# Substitutions at the interface of a minibinder for an SLH domain-containing protein

The target is an SLH domain-containing protein from *Effusibacillus lacus*; SLH domains commonly anchor proteins to the bacterial cell surface. The sequence shown may be one domain of the full protein.

Target sequence: MQNKKTFSDINGHWAQKEIEKMANKLIVNGVGNGTFNPEGSVTRAQFAAMLANSLGLRGKAANHYFTDVAADSWYAPYVDAVYKAGLVKGVGEGRFAPEQLITREEMAVLVMRALKFTGQEPSLSSGEAETLTGFADKAAISAWAKQDVAKAVKAGIVKGFTDGTFGASQSSSRAQAVVMITNLLNTIQFN

The binder is a 65-residue minibinder.

Starting binder sequence: RERLRREYERFRRLQPIIAGIFSRRVRAAGTLEERKELAKEVFAAYGIEYEDEGDVEFFVELFLQ

Modelled complex:
Amino acid sequence: MQNKKTFSDINGHWAQKEIEKMANKLIVNGVGNGTFNPEGSVTRAQFAAMLANSLGLRGKAANHYFTDVAADSWYAPYVDAVYKAGLVKGVGEGRFAPEQLITREEMAVLVMRALKFTGQEPSLSSGEAETLTGFADKAAISAWAKQDVAKAVKAGIVKGFTDGTFGASQSSSRAQAVVMITNLLNTIQFN
Amino acid sequence: RERLRREYERFRRLQPIIAGIFSRRVRAAGTLEERKELAKEVFAAYGIEYEDEGDVEFFVELFLQ
């Protein structure tokens, strides 16, 4: 019973085990009143915090590198931490877009940078990126994300949907983000 | 350099999987400069301050033990 956390709104949820595991590790938190909100959307700042916590990264609010990340925001130390570890580069023009909903391709890119931080980023041979991203909706995958999406698929951290699409521009639920973080940590642990 | 040893031991205790990974990467690196770059990645990611390249080299030696 010690350190076991659960939430009233995840009983029988498909990601219940992953949510409980990540909450027990203090990687994710509930949203109040004993609930997790597993189908809620995730912002870029929230995912950055999940990544920072999963790797134990330490940041300072005063050292952030983005004009739209205020020093007094709750996410400033997390954004600083993931920036210093090389996990984030922002969205251009010196901005991080902390409150924008994170997309599936953005999550794949961030997770691959976490693997790069640990030295476990997979290599791609010539033509392999095209093969690994051969989804029905492959044209929706942004050019800047394509290599990292392919690497995330190769590493087994993300998969296409059963209908053959990747969903690059779709926002992700909190449960989906937690499962991706779980897959990342399993990959790091079992290298 | 007592402070850096304490930071290294804290890093190993709090992040044992990542510390093990970086120890293997430092050992596998082909040059001292590659090893120092790996140590600097740990410094940046975990908020460990250092003063000079001698501090970096000392931290590399801690990984190699």

All structures and binding outcomes here are computed predictions, and only experiments could confirm them.

The target site combines helical residues, including Leu55, Lys84, Ala85, Phe117 and Thr118, with loop residues such as Gly56, Leu57, Arg58, Lys60 and Gly119. It therefore offers greasy surface, several positive charges and exposed backbone. In the starting model, the binder's helix 2 placed Ile17, Ile18, Ile21, Phe22 and Arg25 against the target. Helix 3 contributed Ala44, Ala45 and Tyr46, and the loop after it held Glu49, which formed a salt bridge with the target's Lys60.

Each trial altered the template, meaning the best design so far. A variant became the new template only if it was predicted to bind better.

## Trial 1: Ala45Phe and Tyr46Ile

What Ala45Phe and Tyr46Ile produced together, where the target is concerned, was weaker predicted binding. In helix 3 of the template, Ala45 shared a backbone-to-backbone hydrogen bond with the target's Arg58 and lay against its Ala85 and Phe117. Neighboring Tyr46 used its side chain to hydrogen-bond to the backbone of the target's Leu55. The variant had no reliable modelled pose, so its new contacts are unknown. Added bulk at 45 may have fitted poorly, but the pair cannot be separated. The template was kept.

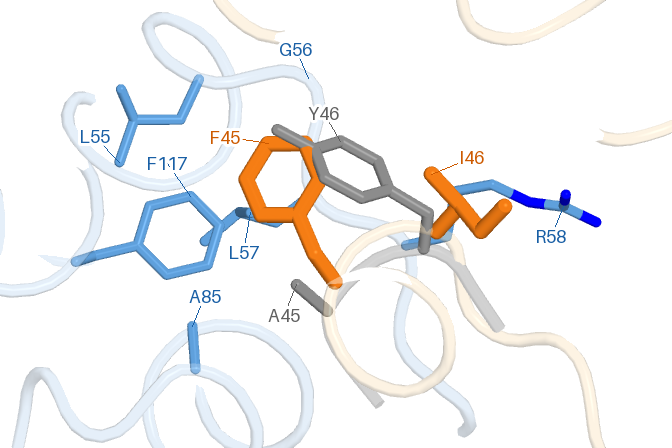
Ala45Phe and Tyr46Ile, laid onto the earlier design's pose, with old side chains gray, new ones orange and target residues, including Leu55, Arg58 and Phe117, blue. In every panel, a dashed line is a polar contact in that particular model; the text goes by what most predictions agree on, which may be fewer bonds.

## Trial 2: Ala45Thr

The Ala45Thr variant showed poorer predicted binding. This helix 3 position sat close to the target's Ala85 and Phe117, and threonine is both larger and more polar than alanine. That extra size may have been unwelcome, though the variant's placement was too uncertain to show it. The template was unchanged.

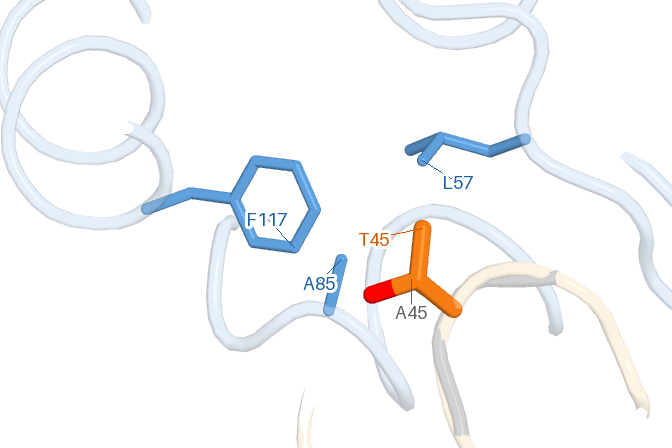
Ala45Thr, laid onto the earlier design's pose, near target residues Leu57, Ala85 and Phe117.

## Trial 3: Ala45Gly

Relative to the template, Ala45Gly strengthened the predicted association with the target. Glycine kept the backbone-to-backbone hydrogen bond with the target's Arg58 but gave up alanine's contacts with Ala85 and Phe117. A plausible inference is that this part of helix 3 has little room for a side chain. Ala45Gly was carried forward in the new template.

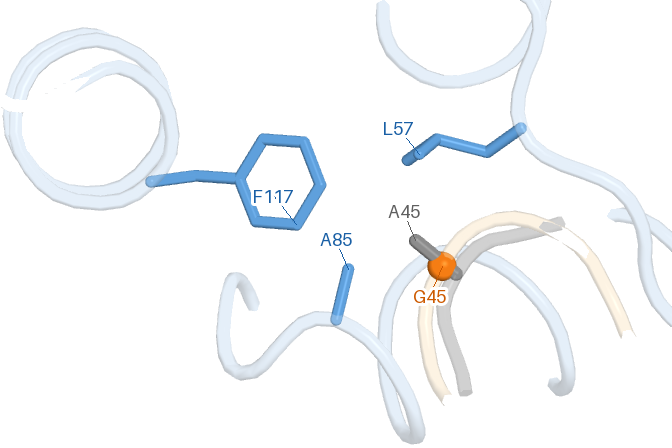
Ala45Gly near target residues Leu57, Ala85 and Phe117.

## Trial 4: Tyr46Asn

What Tyr46Asn produced, where the target is concerned, was far weaker predicted binding. Tyr46, in helix 3, rested on the target's Gly56, Leu57 and Phe117 while its side chain hydrogen-bonded to the backbone of Leu55. Asparagine is polar but smaller and has no aromatic ring, so it probably could not replace that broad contact. No dependable pose was available to check. The template stayed as it was.

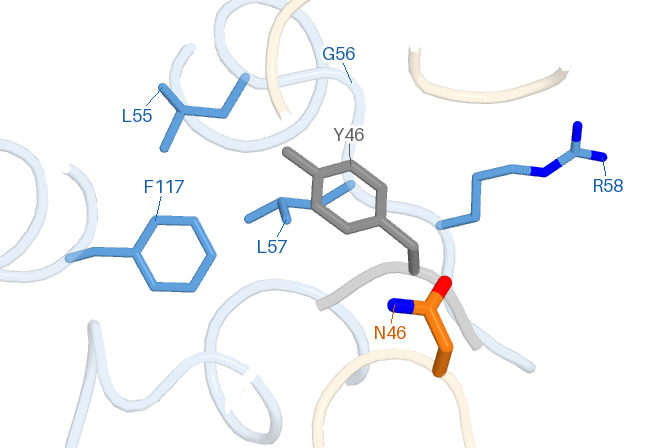
Tyr46Asn near target residues Leu55, Gly56, Leu57, Arg58 and Phe117.

## Trial 5: Ile18Val and Ile21Asn

The Ile18Val and Ile21Asn variant showed poorer predicted binding. Both positions are in helix 2: Ile18 lay against the target's Leu55, and Ile21 made only light contact with Thr118, Gln120 and Ile188. Valine is a slightly smaller greasy residue, whereas asparagine brings polarity, which may suit this surface less well. With an uncertain pose and two changes, neither can be singled out. The template was retained.

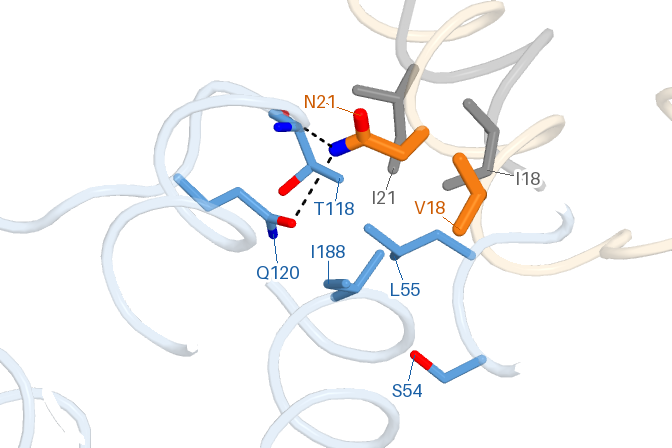
Ile18Val and Ile21Asn near target residues Ser54, Leu55, Thr118, Gln120 and Ile188.

## Trial 6: Arg10Met and Tyr46Ile

Relative to the template, Arg10Met and Tyr46Ile greatly weakened the predicted association with the target. Arg10, in helix 1, lay against the target's Arg58 despite their like charges. In helix 3, Tyr46 had its hydrogen bond to the backbone of Leu55 and its contacts with Gly56, Leu57 and Phe117. Isoleucine is greasy but lacks tyrosine's ring and hydroxyl, a likely handicap. The model gave no firm view of the new contacts, and the effect of Arg10Met remains unresolved. The template did not change.

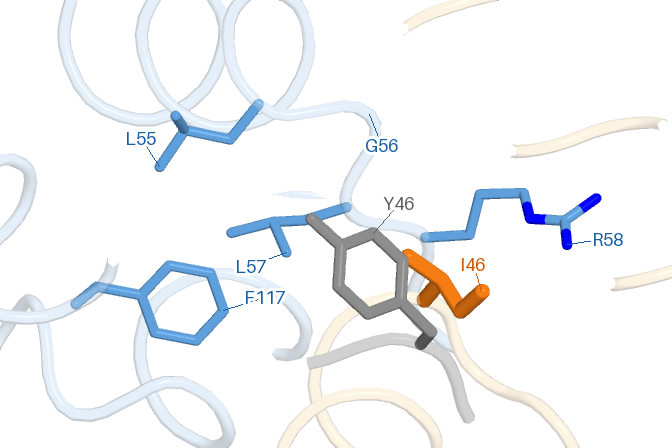
Tyr46Ile near target residues Leu55, Gly56, Leu57, Arg58 and Phe117.

## Trial 7: Gln15Phe and Phe22Val

What Gln15Phe and Phe22Val produced, where the target is concerned, was far weaker predicted binding. Gln15, in the loop before helix 2, brushed the target's Leu55 and Gly56, while Phe22, in helix 2, packed against Phe117. Valine is smaller and not aromatic, so it may have covered Phe117 less well. The pose was unreliable and the two effects cannot be divided. The template carried on unaltered.

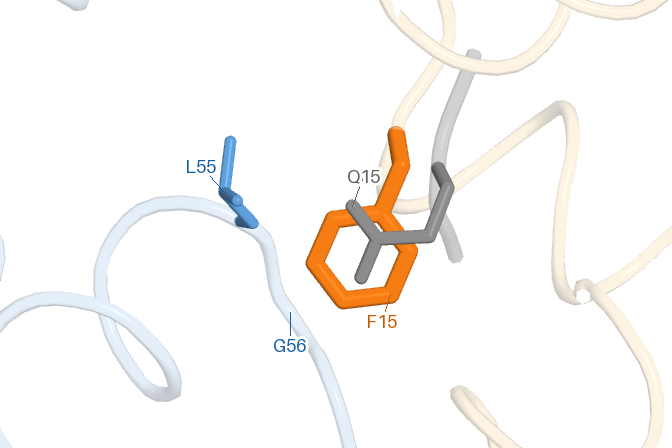
Gln15Phe near target residues Leu55 and Gly56.

## Trial 8: Gly45Met and Tyr46Trp

The Gly45Met and Tyr46Trp variant showed far poorer predicted binding. Both residues are in helix 3. Gly45 held its backbone-to-backbone hydrogen bond with the target's Arg58, and Tyr46 covered Gly56, Leu57 and Phe117. Tryptophan preserves aromaticity, but both new side chains are larger, and crowding is a reasonable suspicion. The modelled pose was too uncertain to confirm it or assign blame. The template was kept.

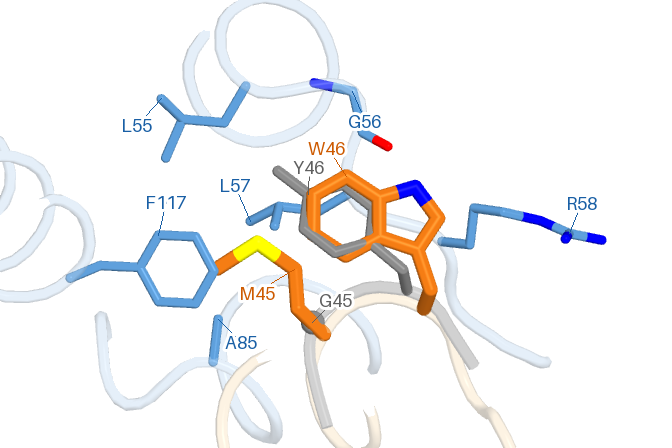
Gly45Met and Tyr46Trp, laid onto the earlier design's pose, near target residues including Leu55, Arg58, Ala85 and Phe117.

## Trial 9: Ala44Phe and Glu49Asp

Relative to the template, Ala44Phe and Glu49Asp greatly weakened the predicted association with the target. Ala44, in helix 3, had slight contact with the target's Lys84, and Glu49, in the following loop, formed a salt bridge with Lys60. Aspartate keeps the negative charge but is shorter, while phenylalanine adds considerable bulk. Either change could have contributed, and no trustworthy pose separates them. The template remained in place.

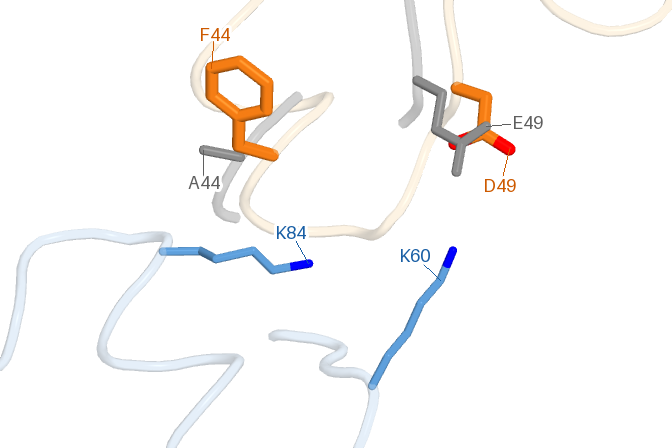
Ala44Phe and Glu49Asp near target residues Lys60 and Lys84.

## Trial 10: Ile18Ala and Arg24Gln

What Ile18Ala and Arg24Gln produced, where the target is concerned, was far weaker predicted binding. Within helix 2, Ile18 packed against the target's Leu55, and Arg24 only grazed Asn191. Alanine offers less greasy surface than isoleucine, a possible reason for the loss, but Arg24Gln was changed at the same time and the new pose was unclear. The template was not replaced.

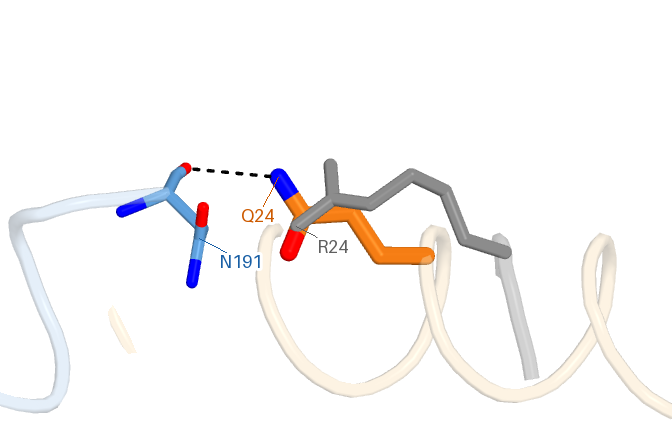
Arg24Gln near target residue Asn191.

## Trial 11: Phe22Tyr and Arg24Tyr

The Phe22Tyr and Arg24Tyr variant showed far poorer predicted binding. Phe22 lay against the target's Phe117, and Arg24, also in helix 2, had a passing contact with Asn191. Tyrosine keeps an aromatic ring at 22 but adds a polar hydroxyl, which may be awkward beside Phe117. Arg24Tyr also removed a positive charge, and without a settled pose the effects stay entangled. The template was retained.

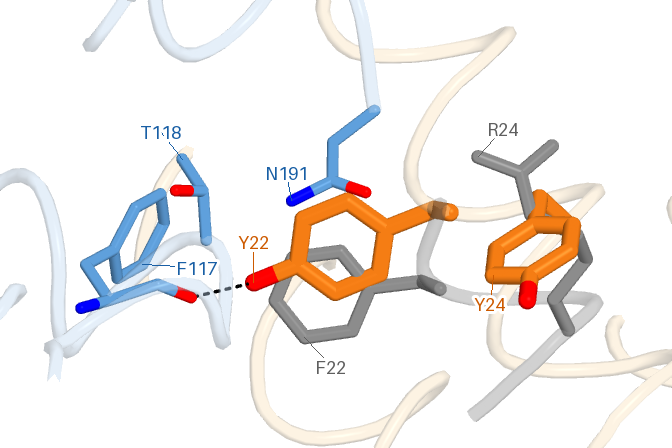
Phe22Tyr and Arg24Tyr near target residues Phe117, Thr118 and Asn191.

## Trial 12: Glu41Lys

Relative to the template, Glu41Lys greatly strengthened the predicted association with the target. This helix 3 residue touched the target's Phe117 only lightly, both before and after its charge was reversed. Elsewhere, the side chain of the binder's Arg25 gained a hydrogen bond to the backbone of the target's Thr118. These modest contact changes do not fully explain so large an effect. Glu41Lys joined Ala45Gly in the new template.

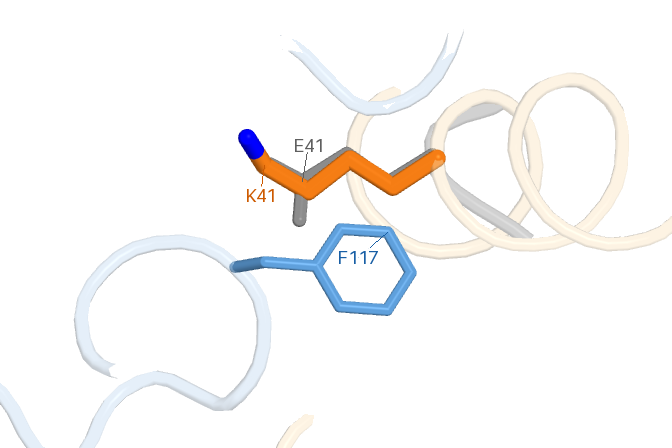
Glu41Lys near target residue Phe117.

## Trial 13: Gln15Asp

What Gln15Asp produced, where the target is concerned, was far weaker predicted binding. Gln15, in the loop before helix 2, had only light contact with the target's Leu55 and Gly56. Aspartate replaces a neutral amide with a negative charge, which may be poorly tolerated here. The old contacts alone would not suggest so large a loss, and the new ones could not be modelled with confidence. The template was unchanged.

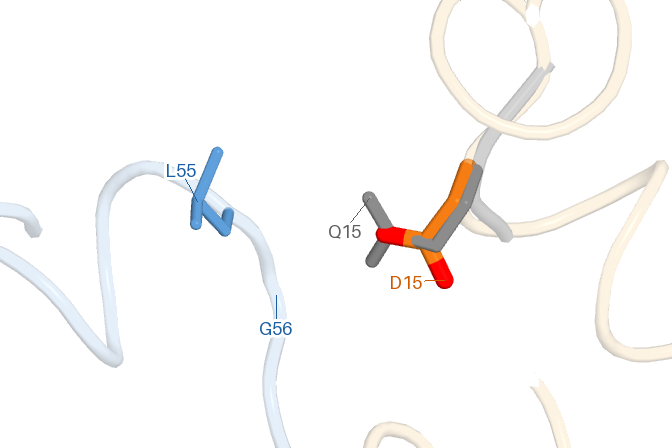
Gln15Asp near target residues Leu55 and Gly56.

## Trial 14: Leu14Asn and Gln15Asn

The Leu14Asn and Gln15Asn variant showed better predicted binding. At the end of helix 1, residue 14 had no lasting target contact before or after. In the adjoining loop, Asn15 kept the light touch on the target's Leu55 and Gly56. The model also lost a salt bridge from the binder's Glu7 to the target's Arg58, and a hydrogen bond from Tyr46's backbone to that same arginine. The contacts therefore do not explain the gain, which belongs to the pair. Both substitutions entered the new template.

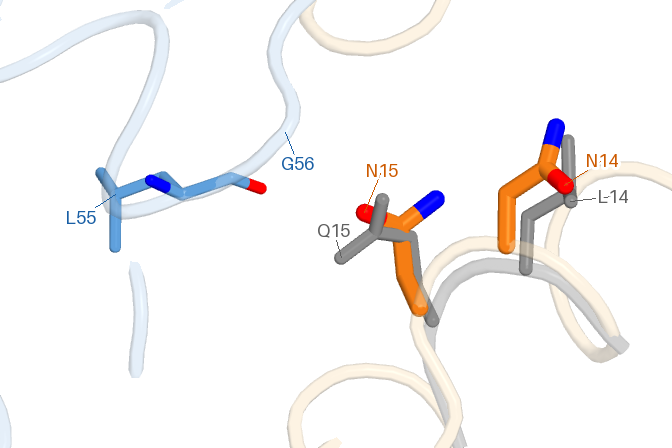
Leu14Asn and Gln15Asn near target residues Leu55 and Gly56.

## Trial 15: Arg1Met and Gly47Asp

Relative to the template, Arg1Met and Gly47Asp strengthened the predicted association with the target. Residue 1, in the loop at the chain's start, had no lasting target contact either way. In the loop after helix 3, Gly47 had merely grazed the target's Arg58; Asp47 packed against Arg58 and Lys60 and formed salt bridges with Lys60 and Lys84. Opposite charges offer a plausible reason for the gain, although Arg1Met was not tested apart. The binder's Ile21 lost its packing on Thr118. Both substitutions were carried forward.

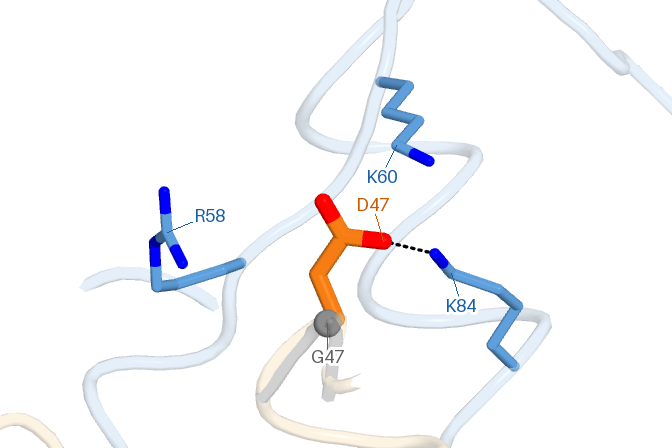
Gly47Asp near target residues Arg58, Lys60 and Lys84.

## Trial 16: Arg25Glu

What Arg25Glu produced, where the target is concerned, was weaker predicted binding. In helix 2, Arg25's side chain had hydrogen-bonded to the backbone of the target's Phe117 and Thr118. Glu25 made only light contact with Thr118 and Gly119. The binder's Lys41 gained side-chain hydrogen bonds to the backbone of Lys116 and Phe117, but this apparently did not compensate for the lost bonds. The template stayed in place.

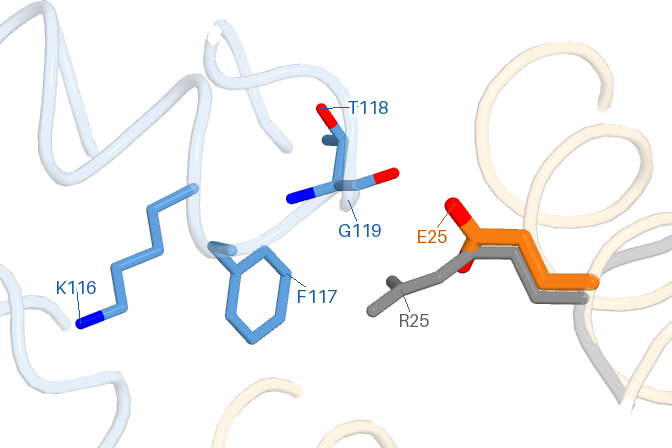
Arg25Glu near target residues Lys116, Phe117, Thr118 and Gly119.

## Trial 17: Ala44Phe and Glu49Leu

The Ala44Phe and Glu49Leu variant showed far poorer predicted binding. Phe44, in helix 3, still packed against the target's Lys84, as alanine had. In the loop, Leu49 had no lasting target contact, whereas Glu49 had formed a salt bridge with Lys60. Losing that charge pairing probably hurt, though a share of the loss could belong to Ala44Phe. The template was kept.

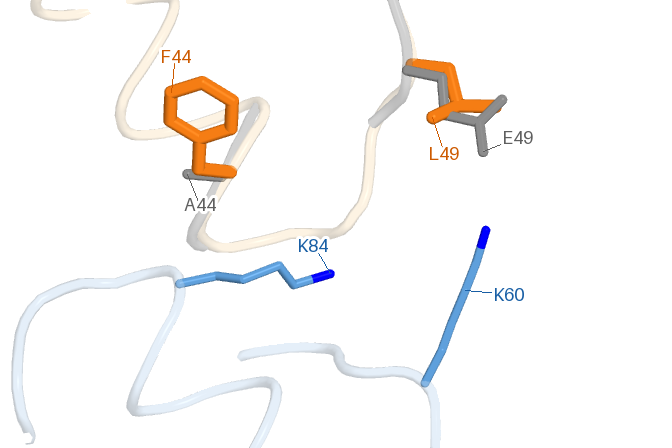
Ala44Phe and Glu49Leu near target residues Lys60 and Lys84.

## Trial 18: Arg25Gln

Relative to the template, Arg25Gln did not appreciably alter the predicted association with the target. Gln25, in helix 2, kept a side-chain hydrogen bond to the backbone of the target's Thr118 but lost the one to Phe117. Lys41 again gained hydrogen bonds to the backbone of Lys116 and Phe117, which may have offset the loss. With no predicted gain, the template retained Arg25.

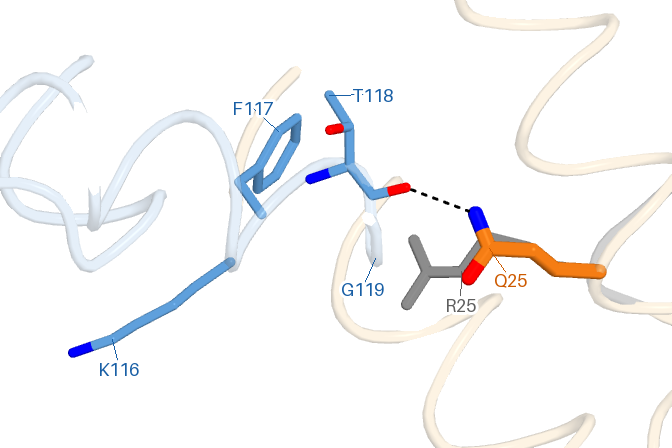
Arg25Gln near target residues Lys116, Phe117, Thr118 and Gly119.

## The best design

The best design overall was the template from trial 15, carrying Arg1Met, Leu14Asn, Gln15Asn, Glu41Lys, Ala45Gly and Gly47Asp. It was predicted to bind far better than the starting design.

Best binder sequence: MERLRREYERFRRNNPIIAGIFSRRVRAAGTLEERKELAKKVFAGYDIEYEDEGDVEFFVELFLQ

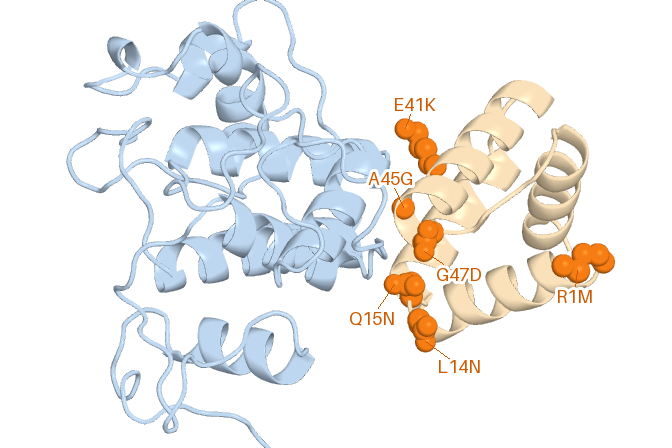
The whole complex, with the target pale blue, the binder pale orange and the side chains that differ from the start shown as orange spheres.

## What this target wants from a binder

The predictions favor a greasy, aromatic center bordered by well-placed charge. Tyr46 is the clearest anchor: asparagine alone was heavily penalized, and isoleucine and tryptophan fared badly in combinations. Phe22, against the target's Phe117, and Ile18, near Leu55, also look worth keeping, although their replacements were tested only alongside other changes.

Position 45 favors glycine, and larger side chains are best avoided there. Around the target's Lys60 and Lys84, acidic residues at 47 and 49 are favored, with the caution that both were tested only in pairs. Phenylalanine at 44 appeared only in poor combinations, so it is a risk rather than a proven fault.

Position 25 favors a side chain that can hydrogen-bond to the target's exposed backbone: arginine and glutamine were predicted to be about equal, and glutamate worse. Lysine is strongly favored over glutamate at 41, for reasons the contacts only partly reveal. At 15, aspartate is best avoided, while asparagine was accepted together with Leu14Asn.